# Fitting a nanobody to a helical face of MglA

A protein surface that mixes charged and nonpolar side chains poses a double problem: a binder must cover the greasy patches while compensating each charge it strips of water. Here that surface was a largely helical face of the gliding-motility protein MglA, from unclassified Deltaproteobacteria, and the binder was a nanobody. Structures and binding changes alike were computer predictions, not laboratory measurements.

Target sequence: MSTPLEILVYGPDDAGKRSNVGVCYESTSPQRRTGPIALLLGNGFARAYEVRPSLFRVTCPALRLTLLGSSQTPQSVRWELMRRAAGVLFVADSQRDRQNVNHRFLEDLELGLAASGREMAAVPLVLQYNKRDLRGAVGVEEMRTGLNPWFPLVPDFEAMAGVVHGPGVLDSLEGLVLRLG

Starting nanobody: QVQLVESGGGSVQAGGSLRLSCAASGRTISYYRMAWFRQAPGKERENVAVIQPSGDTTYYAESVKGRFTISRDNAKNTVYLQMNSLKPEDTAVYYCAATRRRGVSGIKPEEVDYWGQGTQVTVSS

Structure prediction before any mutation:
Amino acid sequence: MSTPLEILVYGPDDAGKRSNVGVCYESTSPQRRTGPIALLLGNGFARAYEVRPSLFRVTCPALRLTLLGSSQTPQSVRWELMRRAAGVLFVADSQRDRQNVNHRFLEDLELGLAASGREMAAVPLVLQYNKRDLRGAVGVEEMRTGLNPWFPLVPDFEAMAGVVHGPGVLDSLEGLVLRLG
Amino acid sequence: QVQLVESGGGSVQAGGSLRLSCAASGRTISYYRMAWFRQAPGKERENVAVIQPSGDTTYYAESVKGRFTISRDNAKNTVYLQMNSLKPEDTAVYYCAATRRRGVSGIKPEEVDYWGQGTQVTVSS
Repeated sequence: MSTPLEILVYGPDDAGKRSNVGVCYESTSPQRRTGPIALLLGNGFARAYEVRPSLFRVTCPALRLTLLGSSQTPQSVRWELMRRAAGVLFVADSQRDRQNVNHRFLEDLELGLAASGREMAAVPLVLQYNKRDLRGAVGVEEMRTGLNPWFPLVPDFEAMAGVVHGPGVLDSLEGLVLRLG
Repeated sequence: QVQLVESGGGSVQAGGSLRLSCAASGRTISYYRMAWFRQAPGKERENVAVIQPSGDTTYYAESVKGRFTISRDNAKNTVYLQMNSLKPEDTAVYYCAATRRRGVSGIKPEEVDYWGQGTQVTVSS
């Protein structure tokens, strides 16, 4: 069995990271999933779920979907997870008052990757504009302008991870798997 | 289009302080990495400080580290450079700059999308 590819699910607290992992986990048959797993890292921890999804249109390797253990996770733990990541799903909150915190977390991701000698443009990355279901969600083009300045664009997706069946979650993860190739 | 206008330059004795301001107009700078550059006579323009869109993360050239502080007020569409413990070698024209290009370190002049007109800072012995 090959070692699972490490996928970091990153973004602001309460942006929908756990809902994303939950949608993927619950859509994977019990025989093809394991978790939660606690990863002890210095003075903090991360939570992980291992899945071998079967619903993607592309061949998918075993994945380890990793989340920070708490909102109080130290920088050293956050940056170690970034160092280990084969790919990142960045979950942004579409609410207007959350745009600055989206930038803060994306900037931290960039800094943490750079600390291990990795350019963010060279790491498999997908942006997810989550919480599209909420009234007053910031328009996708406005969020793209602020969060996705690359040419060609980093693949980006709309999602409603907290709504029944989590529209957009599996599309986002499949989009990331395509970049792992 | 973004227009950047610097102010706050002038003459000061070594050891003194100045605060530069950069007022932006045309569109919000909230998505831009903002920076200060300087150019002394006969020298190439050099990046002295950068501040990320959030305002939380900064970069400084070694020559100014500990003495200069970059900050931003996105509500006022303005960037600042607080310059303390000034030295004669800090004498230069100081330029405000903006870029949408991502990075965690300094900005090269060719990466800048918008430049200000510059403000003179003179530090006498």

Numbering ran sequentially along each chain, without an antibody scheme. Each candidate carried replacements in the nanobody's binding loops (CDRs) and was compared with the baseline, the best design so far.

## Candidate 1

Glutamine 52 to tyrosine in CDR2, with valine 112 to phenylalanine in CDR3, was inferior by the score. Neither the starting nanobody nor this more aromatic version could be placed reliably on MglA, so no contact explained the difference.

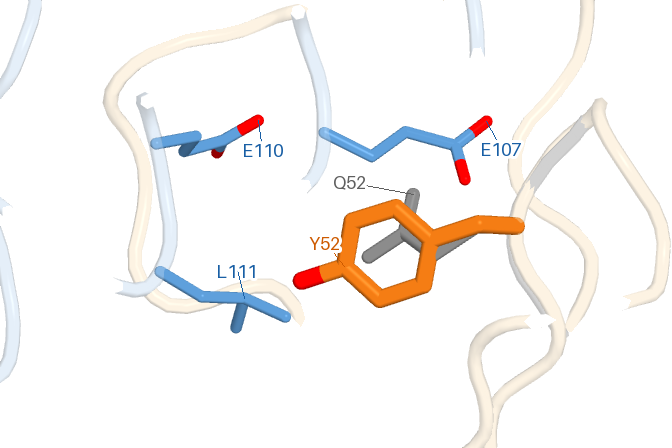
Glutamine 52 to tyrosine, with the old side chain gray, the new one orange, and target Glu107, Glu110 and Leu111 blue. Each close-up shows one of several predicted models, with close polar atoms joined by dashes; only those that persist from model to model count as bonds in the text.

## Candidate 2

With arginine 100 to tryptophan in CDR3, computed binding went down. A flexible cation became a bulky ring, but the binding geometry stayed uncertain.

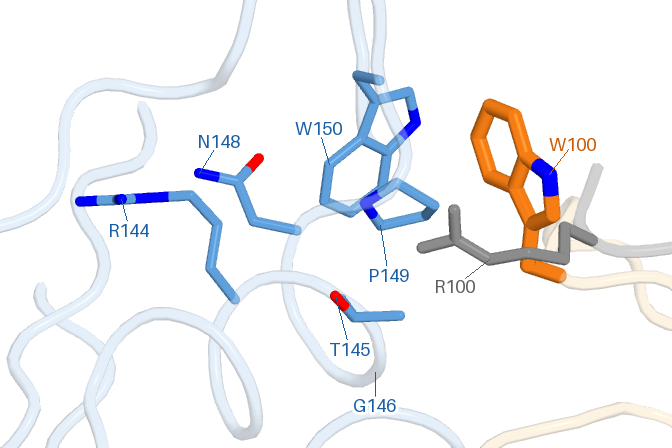
Arginine 100 to tryptophan, near target Arg144, Pro149 and Trp150.

## Candidate 3

Isoleucine 107 to leucine and glutamate 111 to asparagine were together predicted to be harmful. Moving a methyl branch and removing a charge in CDR3 yielded no dependable complex.

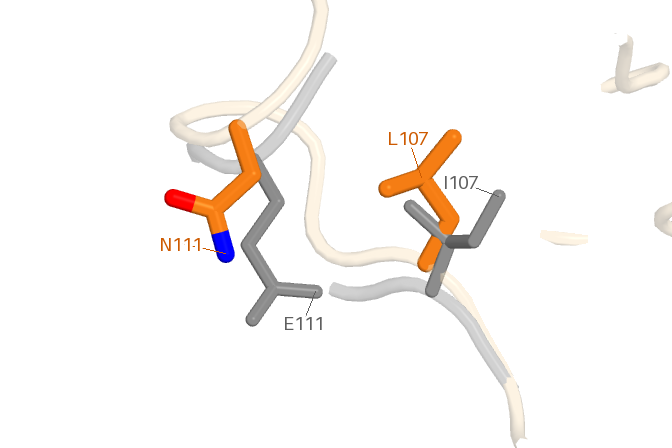
Isoleucine 107 to leucine and glutamate 111 to asparagine, with no target residue close enough to draw.

## Candidate 4

Serine 54 to histidine plus arginine 100 to isoleucine decreased predicted affinity. CDR2 gained a ring and CDR3 lost a charge, with the nanobody's placement still unresolved.

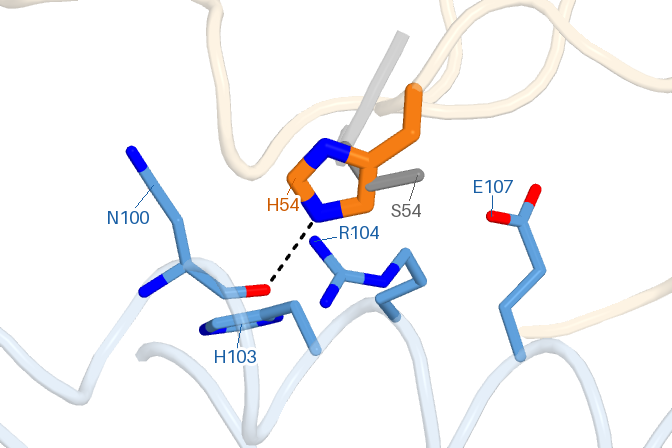
Serine 54 to histidine, beside target Asn100, His103, Arg104 and Glu107.

## Candidate 5

Aspartate 56 to phenylalanine with glycine 103 to serine was expected to reduce affinity. The pair removed an acid from CDR2 and a flexible residue from CDR3, leaving no trustworthy contacts to interpret.

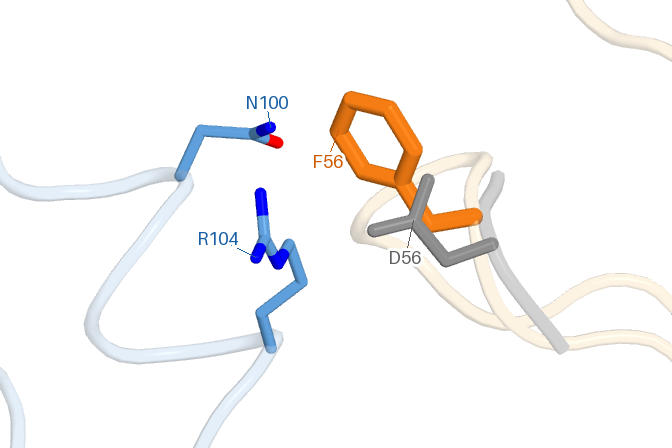
Aspartate 56 to phenylalanine, near target Asn100 and Arg104.

## Candidate 6

Proline 53 to tyrosine and serine 54 to aspartate sent computed binding down. Losing proline may have loosened CDR2, but the complex was too uncertain to tell.

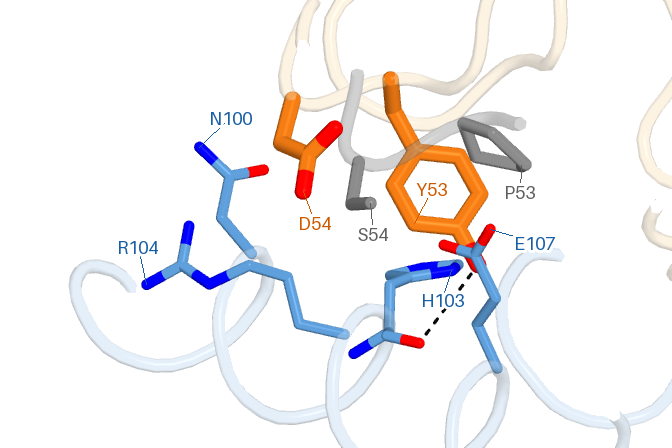
Proline 53 to tyrosine and serine 54 to aspartate, with target Asn100, His103, Arg104 and Glu107.

## Candidate 7

Proline 53 to arginine, again with serine 54 to aspartate, was inferior by the score. Adjacent opposite charges in CDR2 gave no credible binding mode, and the starting nanobody remained the baseline.

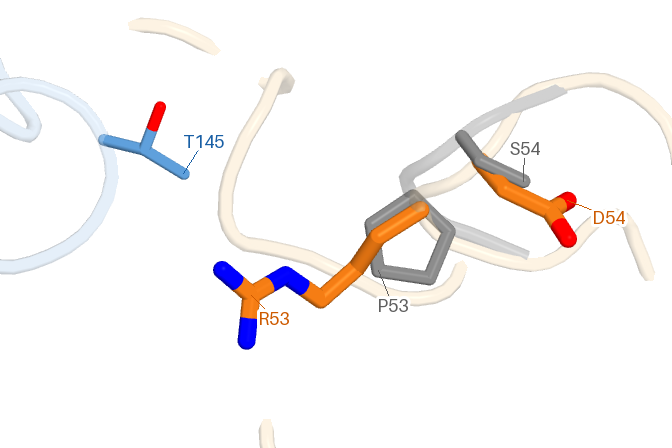
Proline 53 to arginine and serine 54 to aspartate near target Thr145, with the old binder overlaid on the new pose.

## Candidate 8

After aspartate 56 to glutamate and glycine 103 to glutamine, predicted affinity decreased. Both residues grew without changing charge, and no reliable interface emerged to explain the loss.

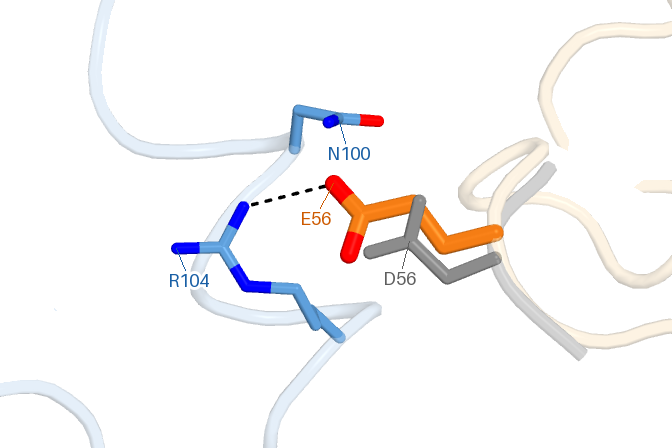
Aspartate 56 to glutamate, beside target Asn100 and Arg104.

## Candidate 9

Tyrosine 31 to threonine, glutamine 52 to tyrosine and glutamate 111 to asparagine together increased predicted affinity greatly. All three entered the baseline.

A well-defined complex appeared, with Thr31 in CDR1 against target Gly146 and Tyr52 in CDR2 against target Glu107. Binder Asn111 had no persistent partner. The replacements at 52 and 111 had each appeared in an inferior pair, but no candidate isolated any of the three, so the credit belonged to the combination.

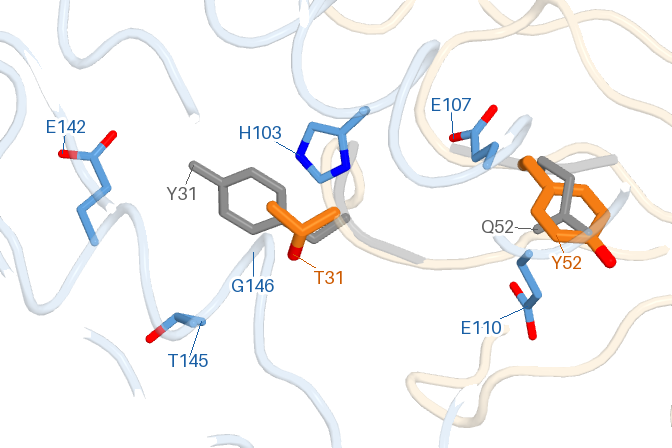
Tyrosine 31 to threonine and glutamine 52 to tyrosine, with target residues including Glu107, Glu110 and Gly146.

## Candidate 10

Tyrosine 32 to histidine in CDR1, with isoleucine 107 to leucine, was predicted to be very harmful. Neither original residue had touched MglA consistently, yet the complex became uncertain. Direct contacts did not account for this.

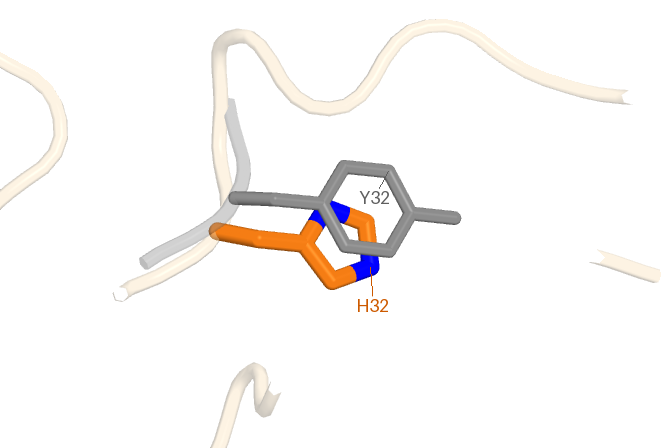
Tyrosine 32 to histidine, with no target residue in drawing range.

## Candidate 11

With tyrosine 52 to isoleucine and serine 54 to proline, computed binding went down sharply. Binder Tyr52 had rested on target Glu107, while binder Ser54 had hydrogen-bonded to that acid through side chain and backbone and lain against target His103 and Arg104.

The candidate had no reliable placement. Proline lacks both a hydroxyl and a backbone NH, so it plausibly suited the carboxylate poorly, although losing the tyrosine ring could also have mattered.

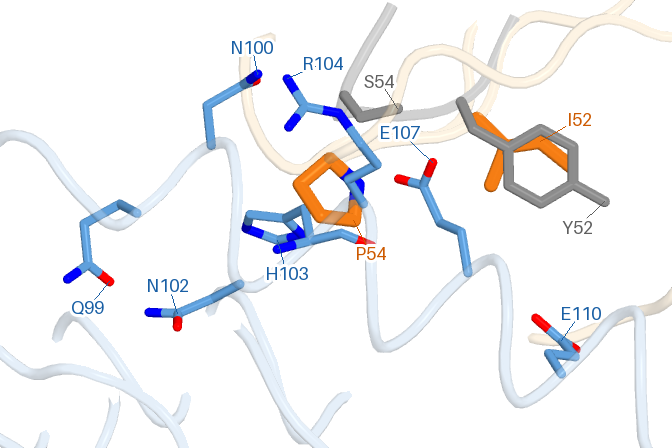
Tyrosine 52 to isoleucine and serine 54 to proline, overlaid on the earlier pose near target His103, Arg104 and Glu107.

## Candidate 12

Tyrosine 32 to histidine with glycine 106 to alanine was superior by the score and became the baseline. Neither position held a steady contact before or after, but binder Ser54 gained a backbone hydrogen bond to target Asn100. An indirect effect on loop shape seemed possible, since alanine restricts a backbone more than glycine does.

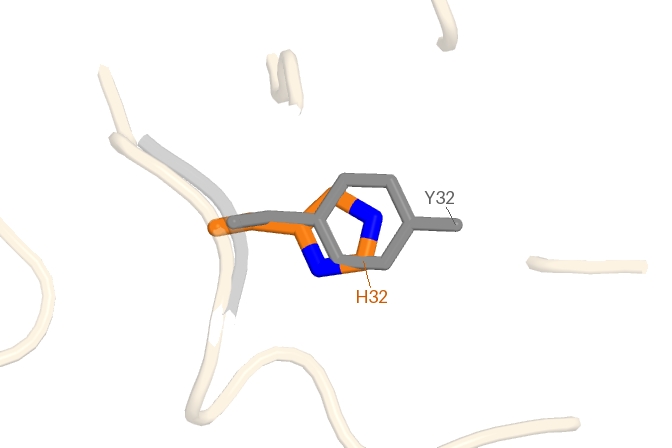
Tyrosine 32 to histidine, with no target residue near enough to show.

## Candidate 13

Isoleucine 107 to leucine, alone, was expected to reduce affinity greatly and was not kept. Neither isomer engaged MglA steadily, so contacts left the drop unexplained. The result hinted that leucine had also contributed to the loss in candidate 10.

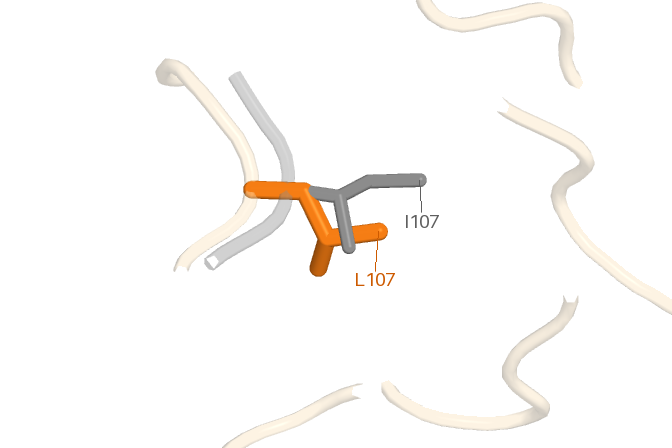
Isoleucine 107 to leucine, with no target residue in drawing range.

## Candidate 14

Serine 54 to aspartate, glycine 103 to valine and valine 104 to isoleucine made a candidate far inferior by the score. Binder Ser54 had hydrogen-bonded to target Asn100 and Glu107. In CDR3, Gly103 had made a backbone hydrogen bond to target Glu110, and Val104 had leaned on target Glu110, Leu111 and Ala114.

Afterward, no dependable complex remained. Aspartate might have repelled target Glu107, or the larger CDR3 residues might have crowded the helix; these effects were not separated.

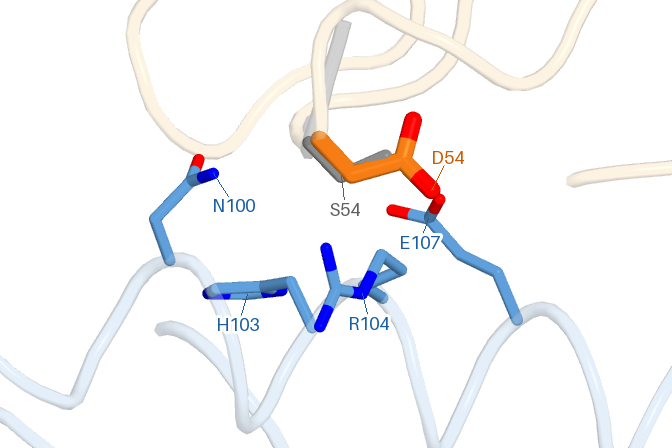
Serine 54 to aspartate, overlaid on the earlier pose beside target Asn100, His103, Arg104 and Glu107.

## Candidate 15

With isoleucine 29 to leucine in CDR1 and valine 112 to phenylalanine in CDR3, computed binding went up, and both were carried forward. Neither position had a lasting target contact in either form, but the nanobody shifted.

Target Glu110 gained a salt bridge with binder Arg33, plus a hydrogen bond and packing from binder Tyr52. Binder Thr31, Pro53 and Ser54 lost their respective contacts with target Gly146, His103 and Asn100. Better pairing of the glutamate may have outweighed those losses.

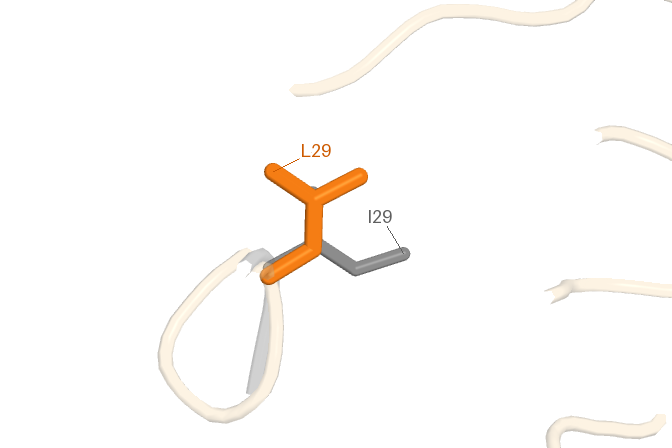
Isoleucine 29 to leucine, with the old binder overlaid on the new pose and no target residue close enough to draw.

## Candidate 16

Arginine 33 to glutamine decreased predicted affinity steeply. This CDR1 arginine had formed the salt bridge with target Glu110, and without it the nanobody's placement became uncertain. Glutamine can donate hydrogen bonds but is shorter and neutral, which suggested that charge, reach or both mattered.

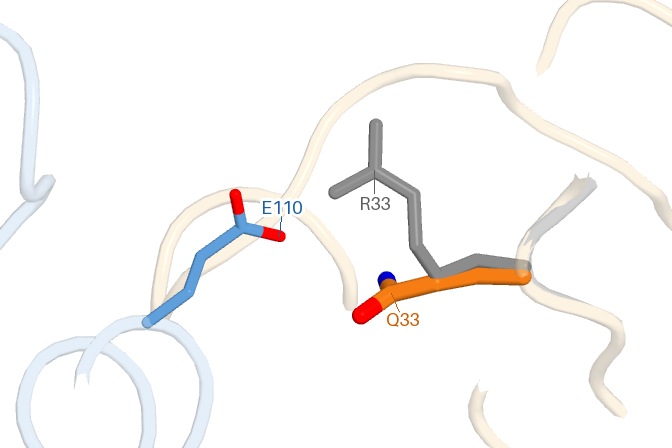
Arginine 33 to glutamine, overlaid on the earlier pose beside target Glu110.

## Candidate 17

Arginine 33 to asparagine, aspartate 56 to threonine and tyrosine 59 to phenylalanine were jointly predicted to be harmful. The salt bridges from binder positions 33 and 56, to target Glu110 and Arg104 respectively, dwindled to glancing contacts. Binder Tyr59 had covered target Trp79, Leu111 and Ala115, whereas phenylalanine kept only Leu111. Binder Ile107 also lost target Ala114 and Ala115.

Lost charge pairing was a plausible cause. However, a defined complex survived without binder Arg33, so that residue was apparently not indispensable in every context.

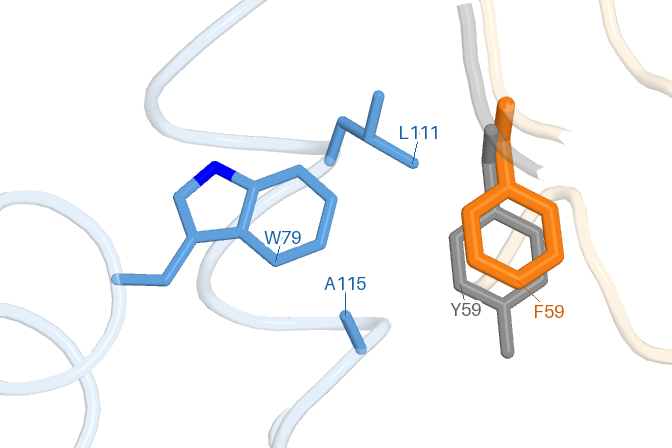
Tyrosine 59 to phenylalanine, with target Trp79, Leu111 and Ala115.

## Candidate 18

Isoleucine 107 to leucine, made on the baseline from candidate 15, was expected to enhance affinity and was kept. Isoleucine had touched target Leu111, Ala114 and Ala115; leucine met only Ala114. Binder Ser105 gained packing against target Glu119, while binder Tyr59 lost target Ala115.

Leucine's different branching may have let CDR3 settle toward the target loop bearing Glu119. The same replacement had been strongly unfavorable in candidate 13, before the nanobody shifted, so its value depended on the surrounding design.

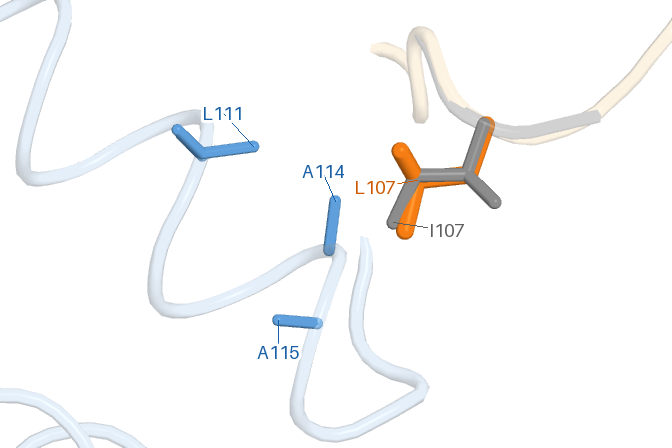
Isoleucine 107 to leucine, beside target Leu111, Ala114 and Ala115.

## The resulting design

Candidate 18 was the best overall, far superior to the start by the score and with a confidently predicted interface. It carried the replacements from candidates 9, 12, 15 and 18.

Final nanobody: QVQLVESGGGSVQAGGSLRLSCAASGRTLSTHRMAWFRQAPGKERENVAVIYPSGDTTYYAESVKGRFTISRDNAKNTVYLQMNSLKPEDTAVYYCAATRRRGVSALKPENFDYWGQGTQVTVSS

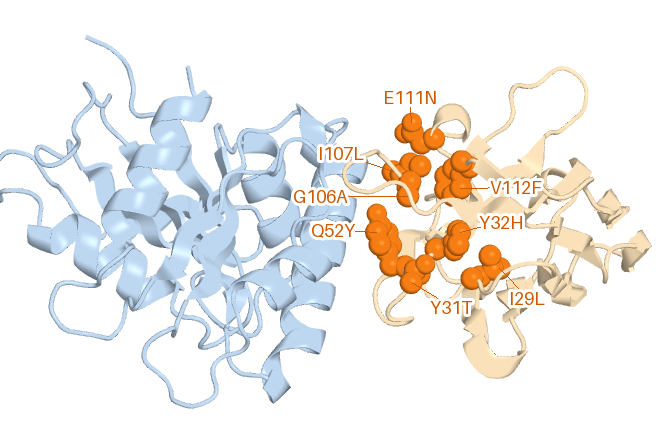
The whole final complex, with MglA pale blue, the nanobody pale orange and side chains differing from the start as orange spheres.

## What the predictions favored

The predictions favored complementary partners for the charges along the target helix. Target Glu110 took a long cation, binder Arg33, and an aromatic hydrogen-bond donor, binder Tyr52. Target Glu107 took the small hydroxyl-bearing binder residues Ser54 and Thr57, while target Arg104 paired with an acid, binder Asp56.

Nonpolar coverage came from the ring of binder Tyr59 on target Trp79 and Leu111, and from aliphatic binder Leu107 on target Ala114. Elsewhere in CDR3, the long Arg102 lay against target Pro149 and Trp150, and tiny Gly103 made backbone hydrogen bonds with target Glu110, Met120 and Ala121. Target Glu119 was held by packing from binder Val104 and hydrogen bonds from binder Ser105 and Asn111.

The predictions disfavored neutralizing binder position 33. They also went against combinations that replaced binder Asp56, enlarged binder Gly103, or put proline, aspartate or histidine at binder position 54. Finally, they favored combinations containing binder Leu29, His32, Ala106 and Phe112, which lacked steady target contacts and may instead have helped position the loops that carried the interface.